# Substitutions in a minibinder against a Devosia SleB domain protein

The target is a cell wall hydrolase SleB domain-containing protein from Devosia.

Target sequence: MTPDLLAAYVASGYQPTAKRAEVANAERDCLAQAIYHEARGESAAGQLAVANVIVNRARSSKYPSSLCGVIYQGAKNGRYRCQFTFACDGRDDAPGERQAWARSMALAKDVYAEYATGEEIGAVPDNALFYHTTNVRPSWAYTYSRVAEVGSHIFYAPN

Starting binder: MSELEKLKRKIERNILFTPEIKEILLEMVEKLEENPDEIVETVRKVLIKLVVKGFSGEDIFLAKRLLAKFLMKNGYKEEFKKIFFQ

Backbone model:
Amino acid sequence: MTPDLLAAYVASGYQPTAKRAEVANAERDCLAQAIYHEARGESAAGQLAVANVIVNRARSSKYPSSLCGVIYQGAKNGRYRCQFTFACDGRDDAPGERQAWARSMALAKDVYAEYATGEEIGAVPDNALFYHTTNVRPSWAYTYSRVAEVGSHIFYAPN
Amino acid sequence: MSELEKLKRKIERNILFTPEIKEILLEMVEKLEENPDEIVETVRKVLIKLVVKGFSGEDIFLAKRLLAKFLMKNGYKEEFKKIFFQ
Repeated sequence: MTPDLLAAYVASGYQPTAKRAEVANAERDCLAQAIYHEARGESAAGQLAVANVIVNRARSSKYPSSLCGVIYQGAKNGRYRCQFTFACDGRDDAPGERQAWARSMALAKDVYAEYATGEEIGAVPDNALFYHTTNVRPSWAYTYSRVAEVGSHIFYAPN
Repeated sequence: MSELEKLKRKIERNILFTPEIKEILLEMVEKLEENPDEIVETVRKVLIKLVVKGFSGEDIFLAKRLLAKFLMKNGYKEEFKKIFFQ
């Protein structure tokens, strides 16, 4: 049996319910927003690594269990408690760069497919939950294990 | 990590399955760990169980897709044929 038969079998006949499709669309849009605002200037590998942390958080019992939940964590409680600044900064978060947005959405589609089916993303370790850009030195970084550097971002796991 | 441990993680982390389907699939993984020579029979029993318990066509399709990918990725091509194309 060839991989071509597997691909044909996997592609055939799937039609999600309207509700499942709506949830998937919302989750992909949240993820695309996060990639766009957090990493649109990074390479594709850097964008994937940032998305991987968001997935890792959604899979962790320490965080909300959805991508939108992770991305907008704290938004209802005011901007000082948000995990992602764009979610709480009070600005219109609509993307202004058409091509950068299109790339962020394309990546979000691919990452959501892997997330939803339980697959590994593979850009950073599954326990990577934090990151910062190389141009800052947050005090929390010394309390965690450095596990990857991808583009302009350094990634960390809890000890 | 063994291929069955990876499959277990994929099932546990899958957001599309109901808790009941996850329980059935995780029980399947336990049986495969105990009796690795019985893949065809074990998987067939699970697929029959999903139909008998009245799960939706969408749920059964997603389970079939997971199992097909696992079998093909891990060198179980003849088992895949027996399960899905007999």

All structures and binding outcomes here are computed predictions, not measurements.

## F61Y

Binder Phe61, in helix 4, rests against target Val10 and Tyr14. With tyrosine there, predicted binding is about the same, so the starting sequence remains the working design. Tyr61 adds a hydrogen bond to the target's Val10 backbone, which may only repay the cost of taking its hydroxyl out of water.

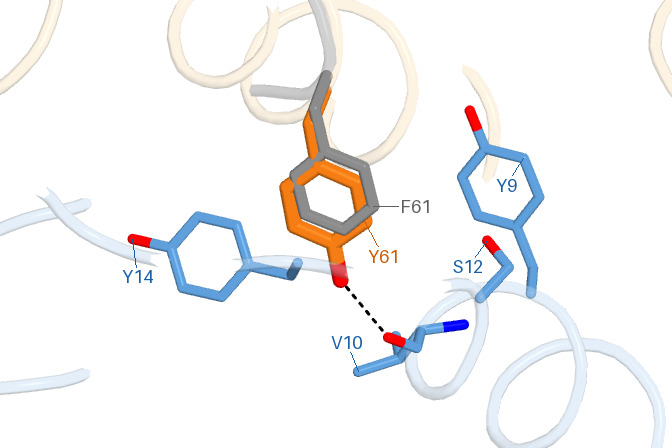
F61Y near target Tyr9, Val10, Ser12 and Tyr14, with the old side chain gray, the new one orange and target residues blue. Only one of the repeated predictions is pictured each time, with dashes for its possible hydrogen bonds; the discussion ignores those that don't recur across predictions.

## R13S and F85G

Binder Arg13 forms a salt bridge with target Asp126 and lies against Arg59 and Gly118, while binder Phe85 touches target Met1. The variant is a poorer predicted binder and is dropped. It has no reliable pose, plausibly because both replacements are too small to preserve those contacts.

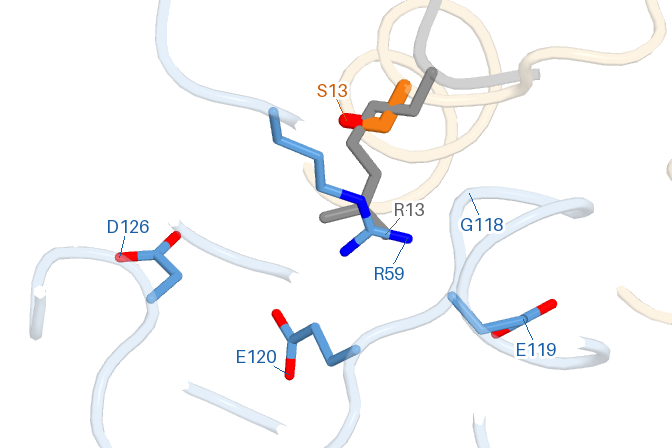
R13S near target Arg59, Gly118 and Asp126.

## K64R and F85M

Binder Lys64 and Phe85 contact target Tyr9 and Met1, respectively. Predicted binding hardly moves, and neither substitution is kept. Arg64 only grazes target Tyr9 and Met85 has no lasting partner, suggesting that the original contacts contribute little in this design.

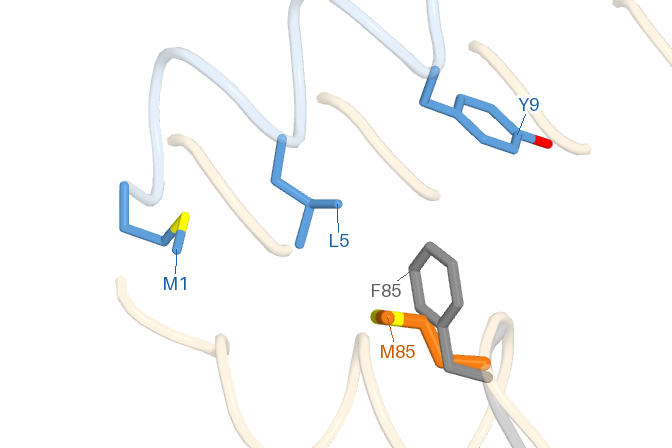
F85M near target Met1, Leu5 and Tyr9.

## G57S and F84I

Binder Gly57 has no consistent target contact, and Phe84 in helix 5 leans on target Tyr9. Together the substitutions give a better predicted binder, which becomes the working design. Ile84 still meets that tyrosine and Ser57 finds no regular partner, so the contacts do not explain the gain.

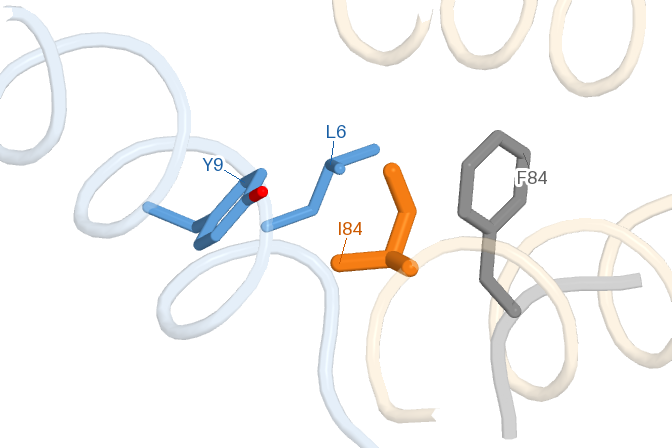
F84I near target Leu6 and Tyr9.

## F61Y and K81L

Binder Phe61 now touches target Val10, Gly13 and Tyr14, and binder Lys81 touches target Met1. The result is a comparable predicted binder, leaving the working design unchanged. The pose shifts: Tyr61 reaches target Ala11, and Leu81 meets target Leu6 while binder Phe80 leaves it. Gains and losses may cancel.

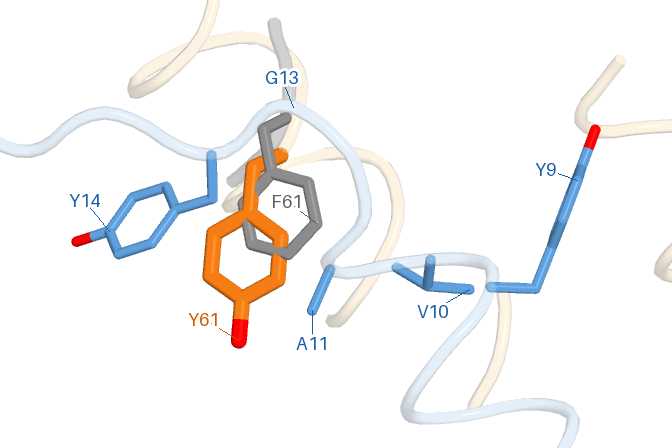
F61Y near target Val10, Ala11, Gly13 and Tyr14.

## K77A and K81L

Of these two helix 5 lysines, only Lys81 holds a target contact, with Met1. Replacing both makes a better predicted binder, and both substitutions carry forward.

Leu81 nestles against target Thr2, Leu5 and Leu6, while Ala77 just brushes the target. Elsewhere, binder Leu47 reaches target Tyr9, and binder Ser57 and Glu58 gain hydrogen bonds to the target's Gln15 backbone and Thr17, respectively. Leucine probably suits this largely nonpolar helix face, but K81L brought no gain alongside F61Y and cannot take sole credit.

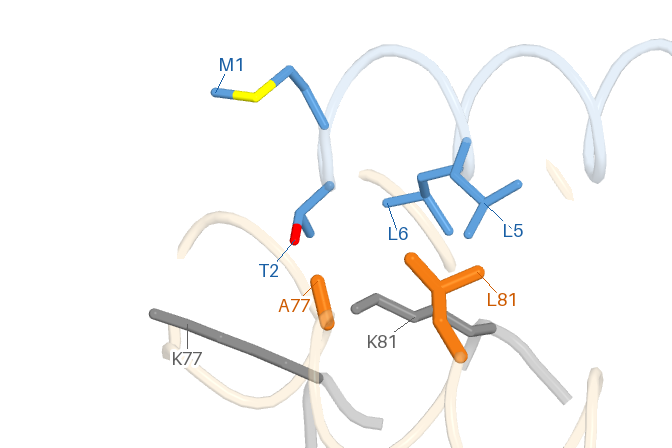
K81L and K77A near target Met1, Thr2, Leu5 and Leu6.

## N14K and E58I

Binder Asn14 touches target Thr117. Binder Glu58 lies along the target's Tyr14 loop, hydrogen bonding to Thr17 and pairing with Arg20. This variant is a far poorer predicted binder and is discarded. No dependable pose emerges. Isoleucine cannot make either polar interaction, a likely cause, though N14K may contribute.

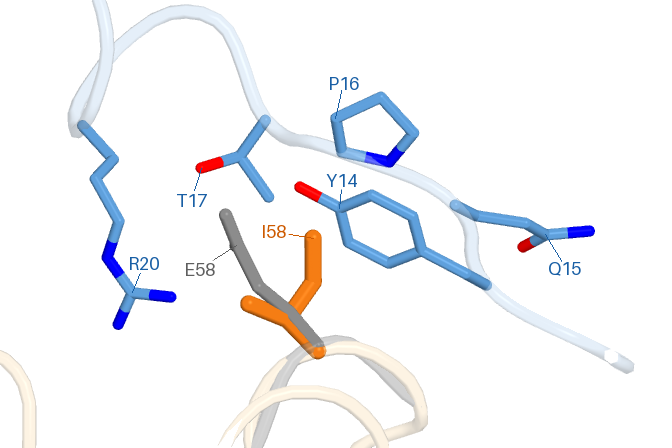
E58I overlaid on the earlier design's pose, near target Tyr14, Thr17 and Arg20.

## L16E and E58D

Binder Leu16, in a loop, rests on target Ala116, and binder Glu58 holds target Thr17 and Arg20. The pair yields a poorer predicted binder and is not kept. Glu16 retains the alanine contact, but Asp58 touches only target Tyr14. Aspartate has the same charge as glutamate but seems too short here.

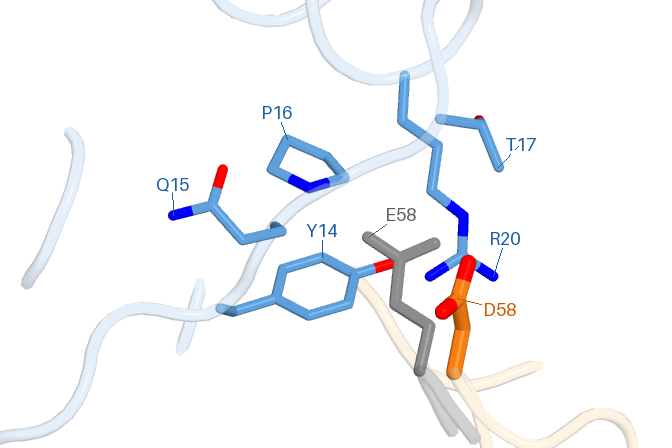
E58D near target Tyr14, Pro16, Thr17 and Arg20.

## R13D and S57H

Binder Arg13 pairs with target Asp126, and binder Ser57 now hydrogen bonds to the target backbone at Gly13 and Gln15. A much poorer predicted binder results, so the working design stands. Asp13 stays against target Arg59 and Gly118 without the salt bridge, and His57 disengages. Either loss could matter.

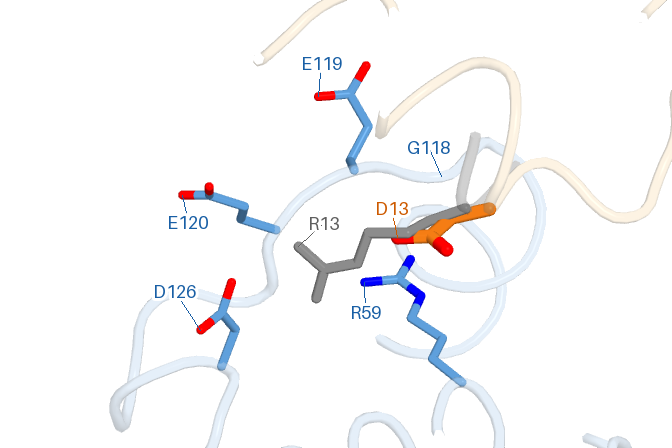
R13D near target Arg59, Gly118 and Asp126.

## L16K and L47Q

Binder Leu16 touches target Ala116, and its backbone hydrogen bonds to target Arg20. Leu47, in binder helix 3, meets target Tyr9. The variant is set aside as a far poorer predicted binder. Its placement is uncertain, but Lys16 might repel target Arg20, and Gln47 might disturb nonpolar packing.

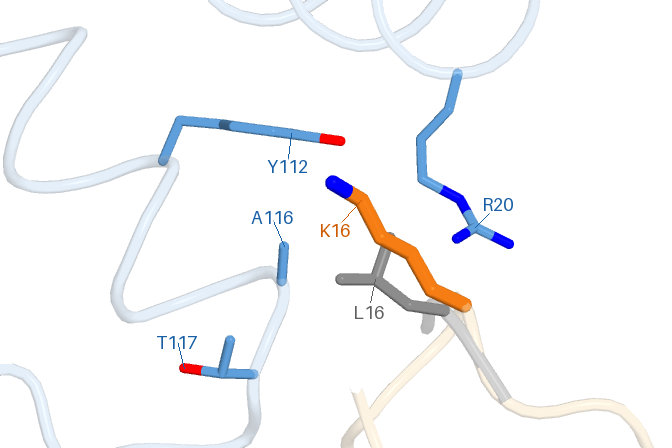
L16K overlaid on the earlier design's pose, near target Arg20, Tyr112 and Ala116.

## R13E and F85I

These substitutions replace binder Arg13, the partner of target Asp126, and binder Phe85, now against target Leu5. They make a much poorer predicted binder and are dropped. Glu13 forms a salt bridge with target Arg59 instead, while Ile85 loses touch. The new bridge may not compensate for placing an acid near target Glu119, Glu120 and Asp126.

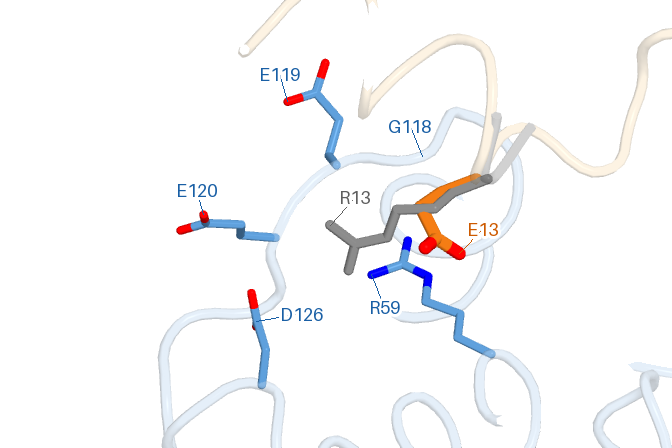
R13E near target Arg59, Glu119, Glu120 and Asp126.

## S57A and M72E

Binder Ser57 hydrogen bonds to the target's loop backbone, and binder Met72 covers target Thr2, Pro3 and Leu6. The variant is a far poorer predicted binder, and neither change stays. Ala57 lacks the hydroxyl for those bonds, and Glu72 retains only target Leu6. Lost hydrogen bonds and a charge on a nonpolar patch are both plausible causes.

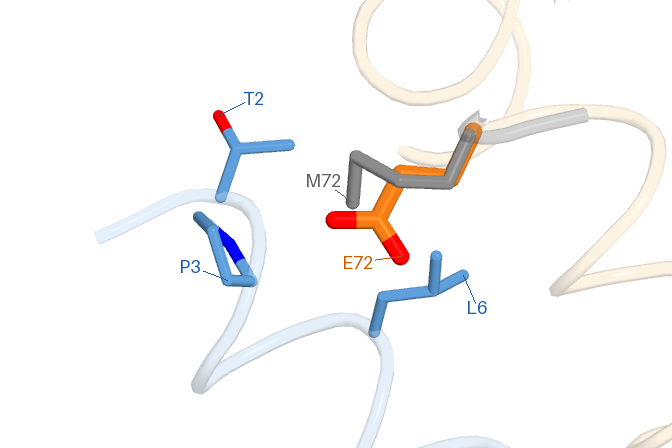
M72E near target Thr2, Pro3 and Leu6.

## R13T and K64W

Binder Arg13 bridges to target Asp126. Binder Lys64 now lies across target Tyr9 and Val10, hydrogen bonding to the Tyr9 backbone and Ser12. Changing both produces a much poorer predicted binder, which is discarded. It cannot be placed reliably, perhaps because threonine cannot form the bridge and bulky tryptophan cannot reproduce lysine's bonds.

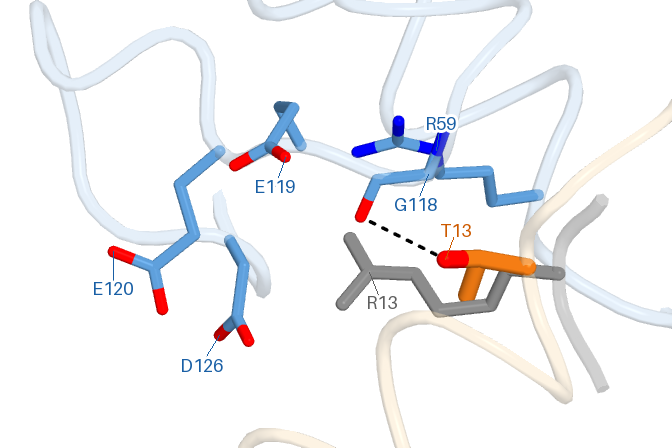
R13T near target Arg59, Gly118 and Asp126.

## R13M and A68I

Here binder Arg13, paired with target Asp126, changes along with binder Ala68, which touches target Leu6. The outcome is a far poorer predicted binder, and the working design stays. Met13 preserves the packing but not the salt bridge, while Ile68 extends to target Tyr9 and Val10. The missing charge is a likely cause, though crowding by isoleucine is possible.

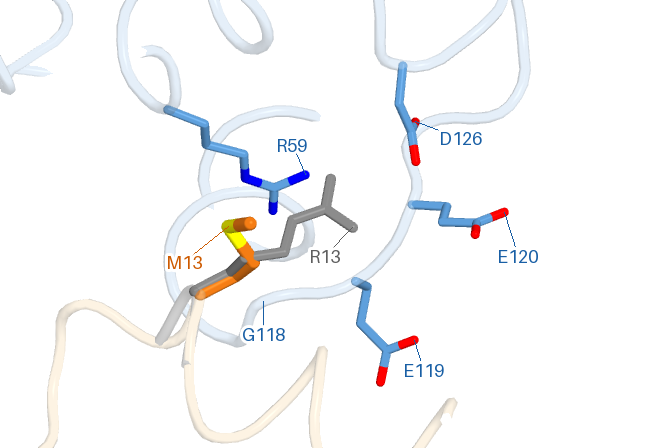
R13M near target Arg59, Gly118 and Asp126.

## E58Y and K64I

Binder Glu58 engages target Thr17 and Arg20, and binder Lys64 engages target Tyr9 and Ser12. This combination is a much poorer predicted binder and goes no further. With no trustworthy pose, the likeliest explanation is that helix 4 loses two sets of polar interactions at once.

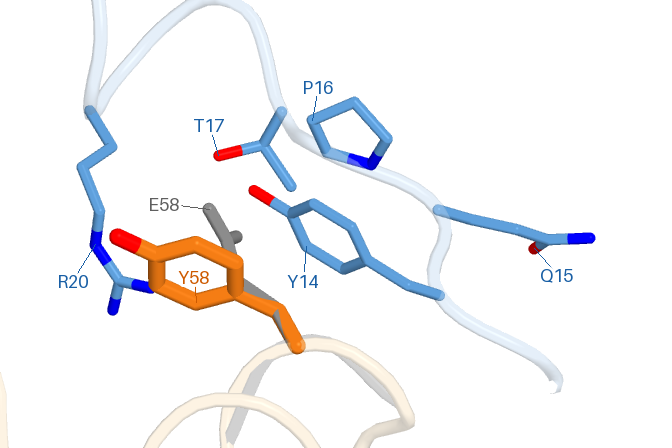
E58Y overlaid on the earlier design's pose, near target Tyr14, Thr17 and Arg20.

## L62D

Binder Leu62, in helix 4, only skims target Arg20. This single substitution makes a far better predicted binder and enters the working design.

Asp62 forms a salt bridge with target Arg20, which keeps its link to binder Glu58 but lets go of binder Asp59 and the Leu16 backbone. Binder Ser57 also settles against target Tyr14. The gain probably comes from replacing an underused hydrophobic side chain with an acid well placed for the arginine.

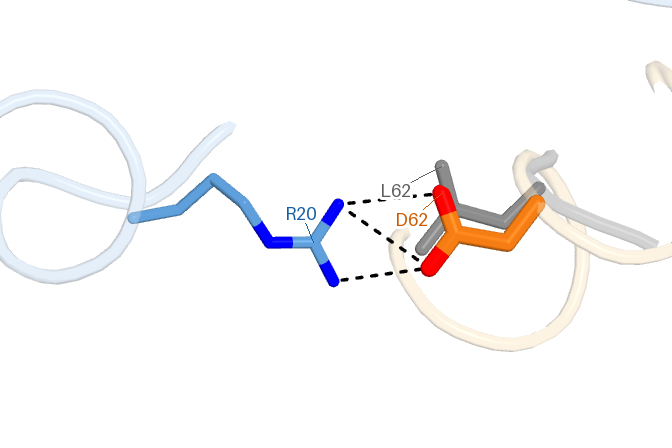
L62D beside target Arg20.

## D59Y and A68S

Binder Asp59 now only grazes target Arg20, and binder Ala68 sits on target Leu6. The variant is a far poorer predicted binder and is not adopted. Tyr59 remains peripheral, Ser68 loses its contact, and binder Leu47 and Ser57 lose interactions too. Serine may suit the nonpolar patch badly, or Asp59 may help through longer-range attraction.

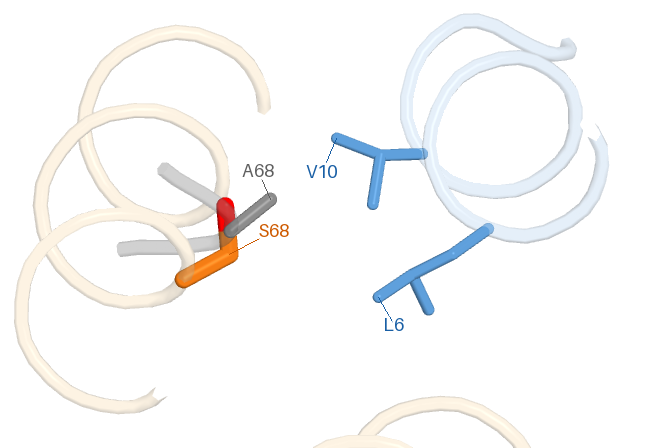
A68S near target Leu6 and Val10.

## R65F and F80P

Binder Arg65 sits near the like-charged target Arg20, and binder Phe80 covers target Leu6 and Tyr9. These changes give a poorer predicted binder and are left out. In a shifted pose, Phe65 meets target Met1 and Leu5, while Pro80 scarcely reaches the target. Proline removes aromatic packing and may distort helix 5, possibly outweighing any relief of repulsion.

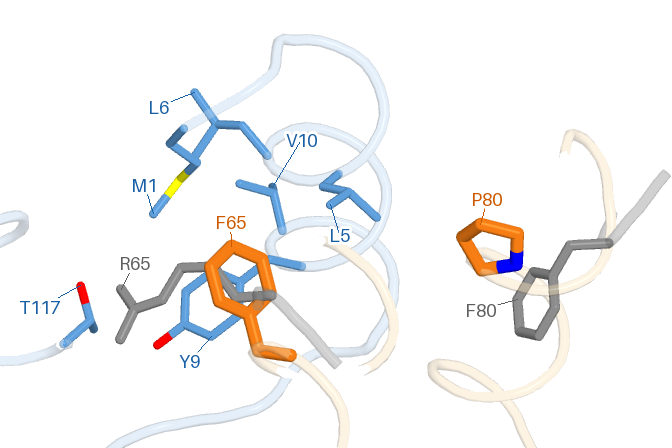
R65F and F80P near target Met1, Leu5, Leu6 and Tyr9.

## The final design and what the target favors

The best design carries G57S, L62D, K77A, K81L and F84I. It is a far better predicted binder than the start, with a confidently modelled interface.

Final binder: MSELEKLKRKIERNILFTPEIKEILLEMVEKLEENPDEIVETVRKVLIKLVVKGFSSEDIFDAKRLLAKFLMKNGYAEEFLKIIFQ

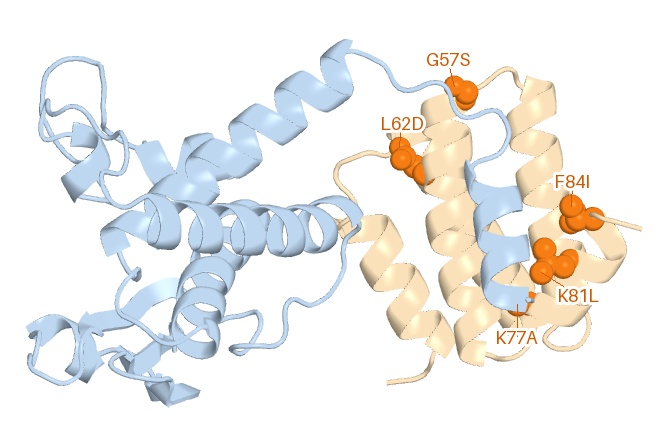
The final complex, with the target pale blue, the binder pale orange and side chains that differ from the start as orange spheres.

The predictions favor acids that reach target Arg20: glutamate at binder position 58 and aspartate at 62, the only gain traced to a single substitution. Nearby, they favor hydrogen bond donors, binder Ser57 and Lys64, along the target's Tyr9 to Gln15 stretch. At binder position 61, phenylalanine and tyrosine serve about equally.

The target's first helix, especially Leu6 and Tyr9, appears to want nonpolar partners, supplied by binder Leu47, Ala68, Met72, Phe80, Leu81, Ile84 and Phe85. Binder Ile15 and Leu16 cover another patch around target Ala116. Target Glu119 and Asp126 pair with basic side chains at binder positions 9, 10, 13 and 69.

The predictions argue against replacing binder Arg13 or Glu58, removing the hydrogen bond donors at 57 and 64, putting polar groups on the nonpolar patches, or placing proline in helix 5. These cautions all come from paired substitutions, so each position's share remains an inference.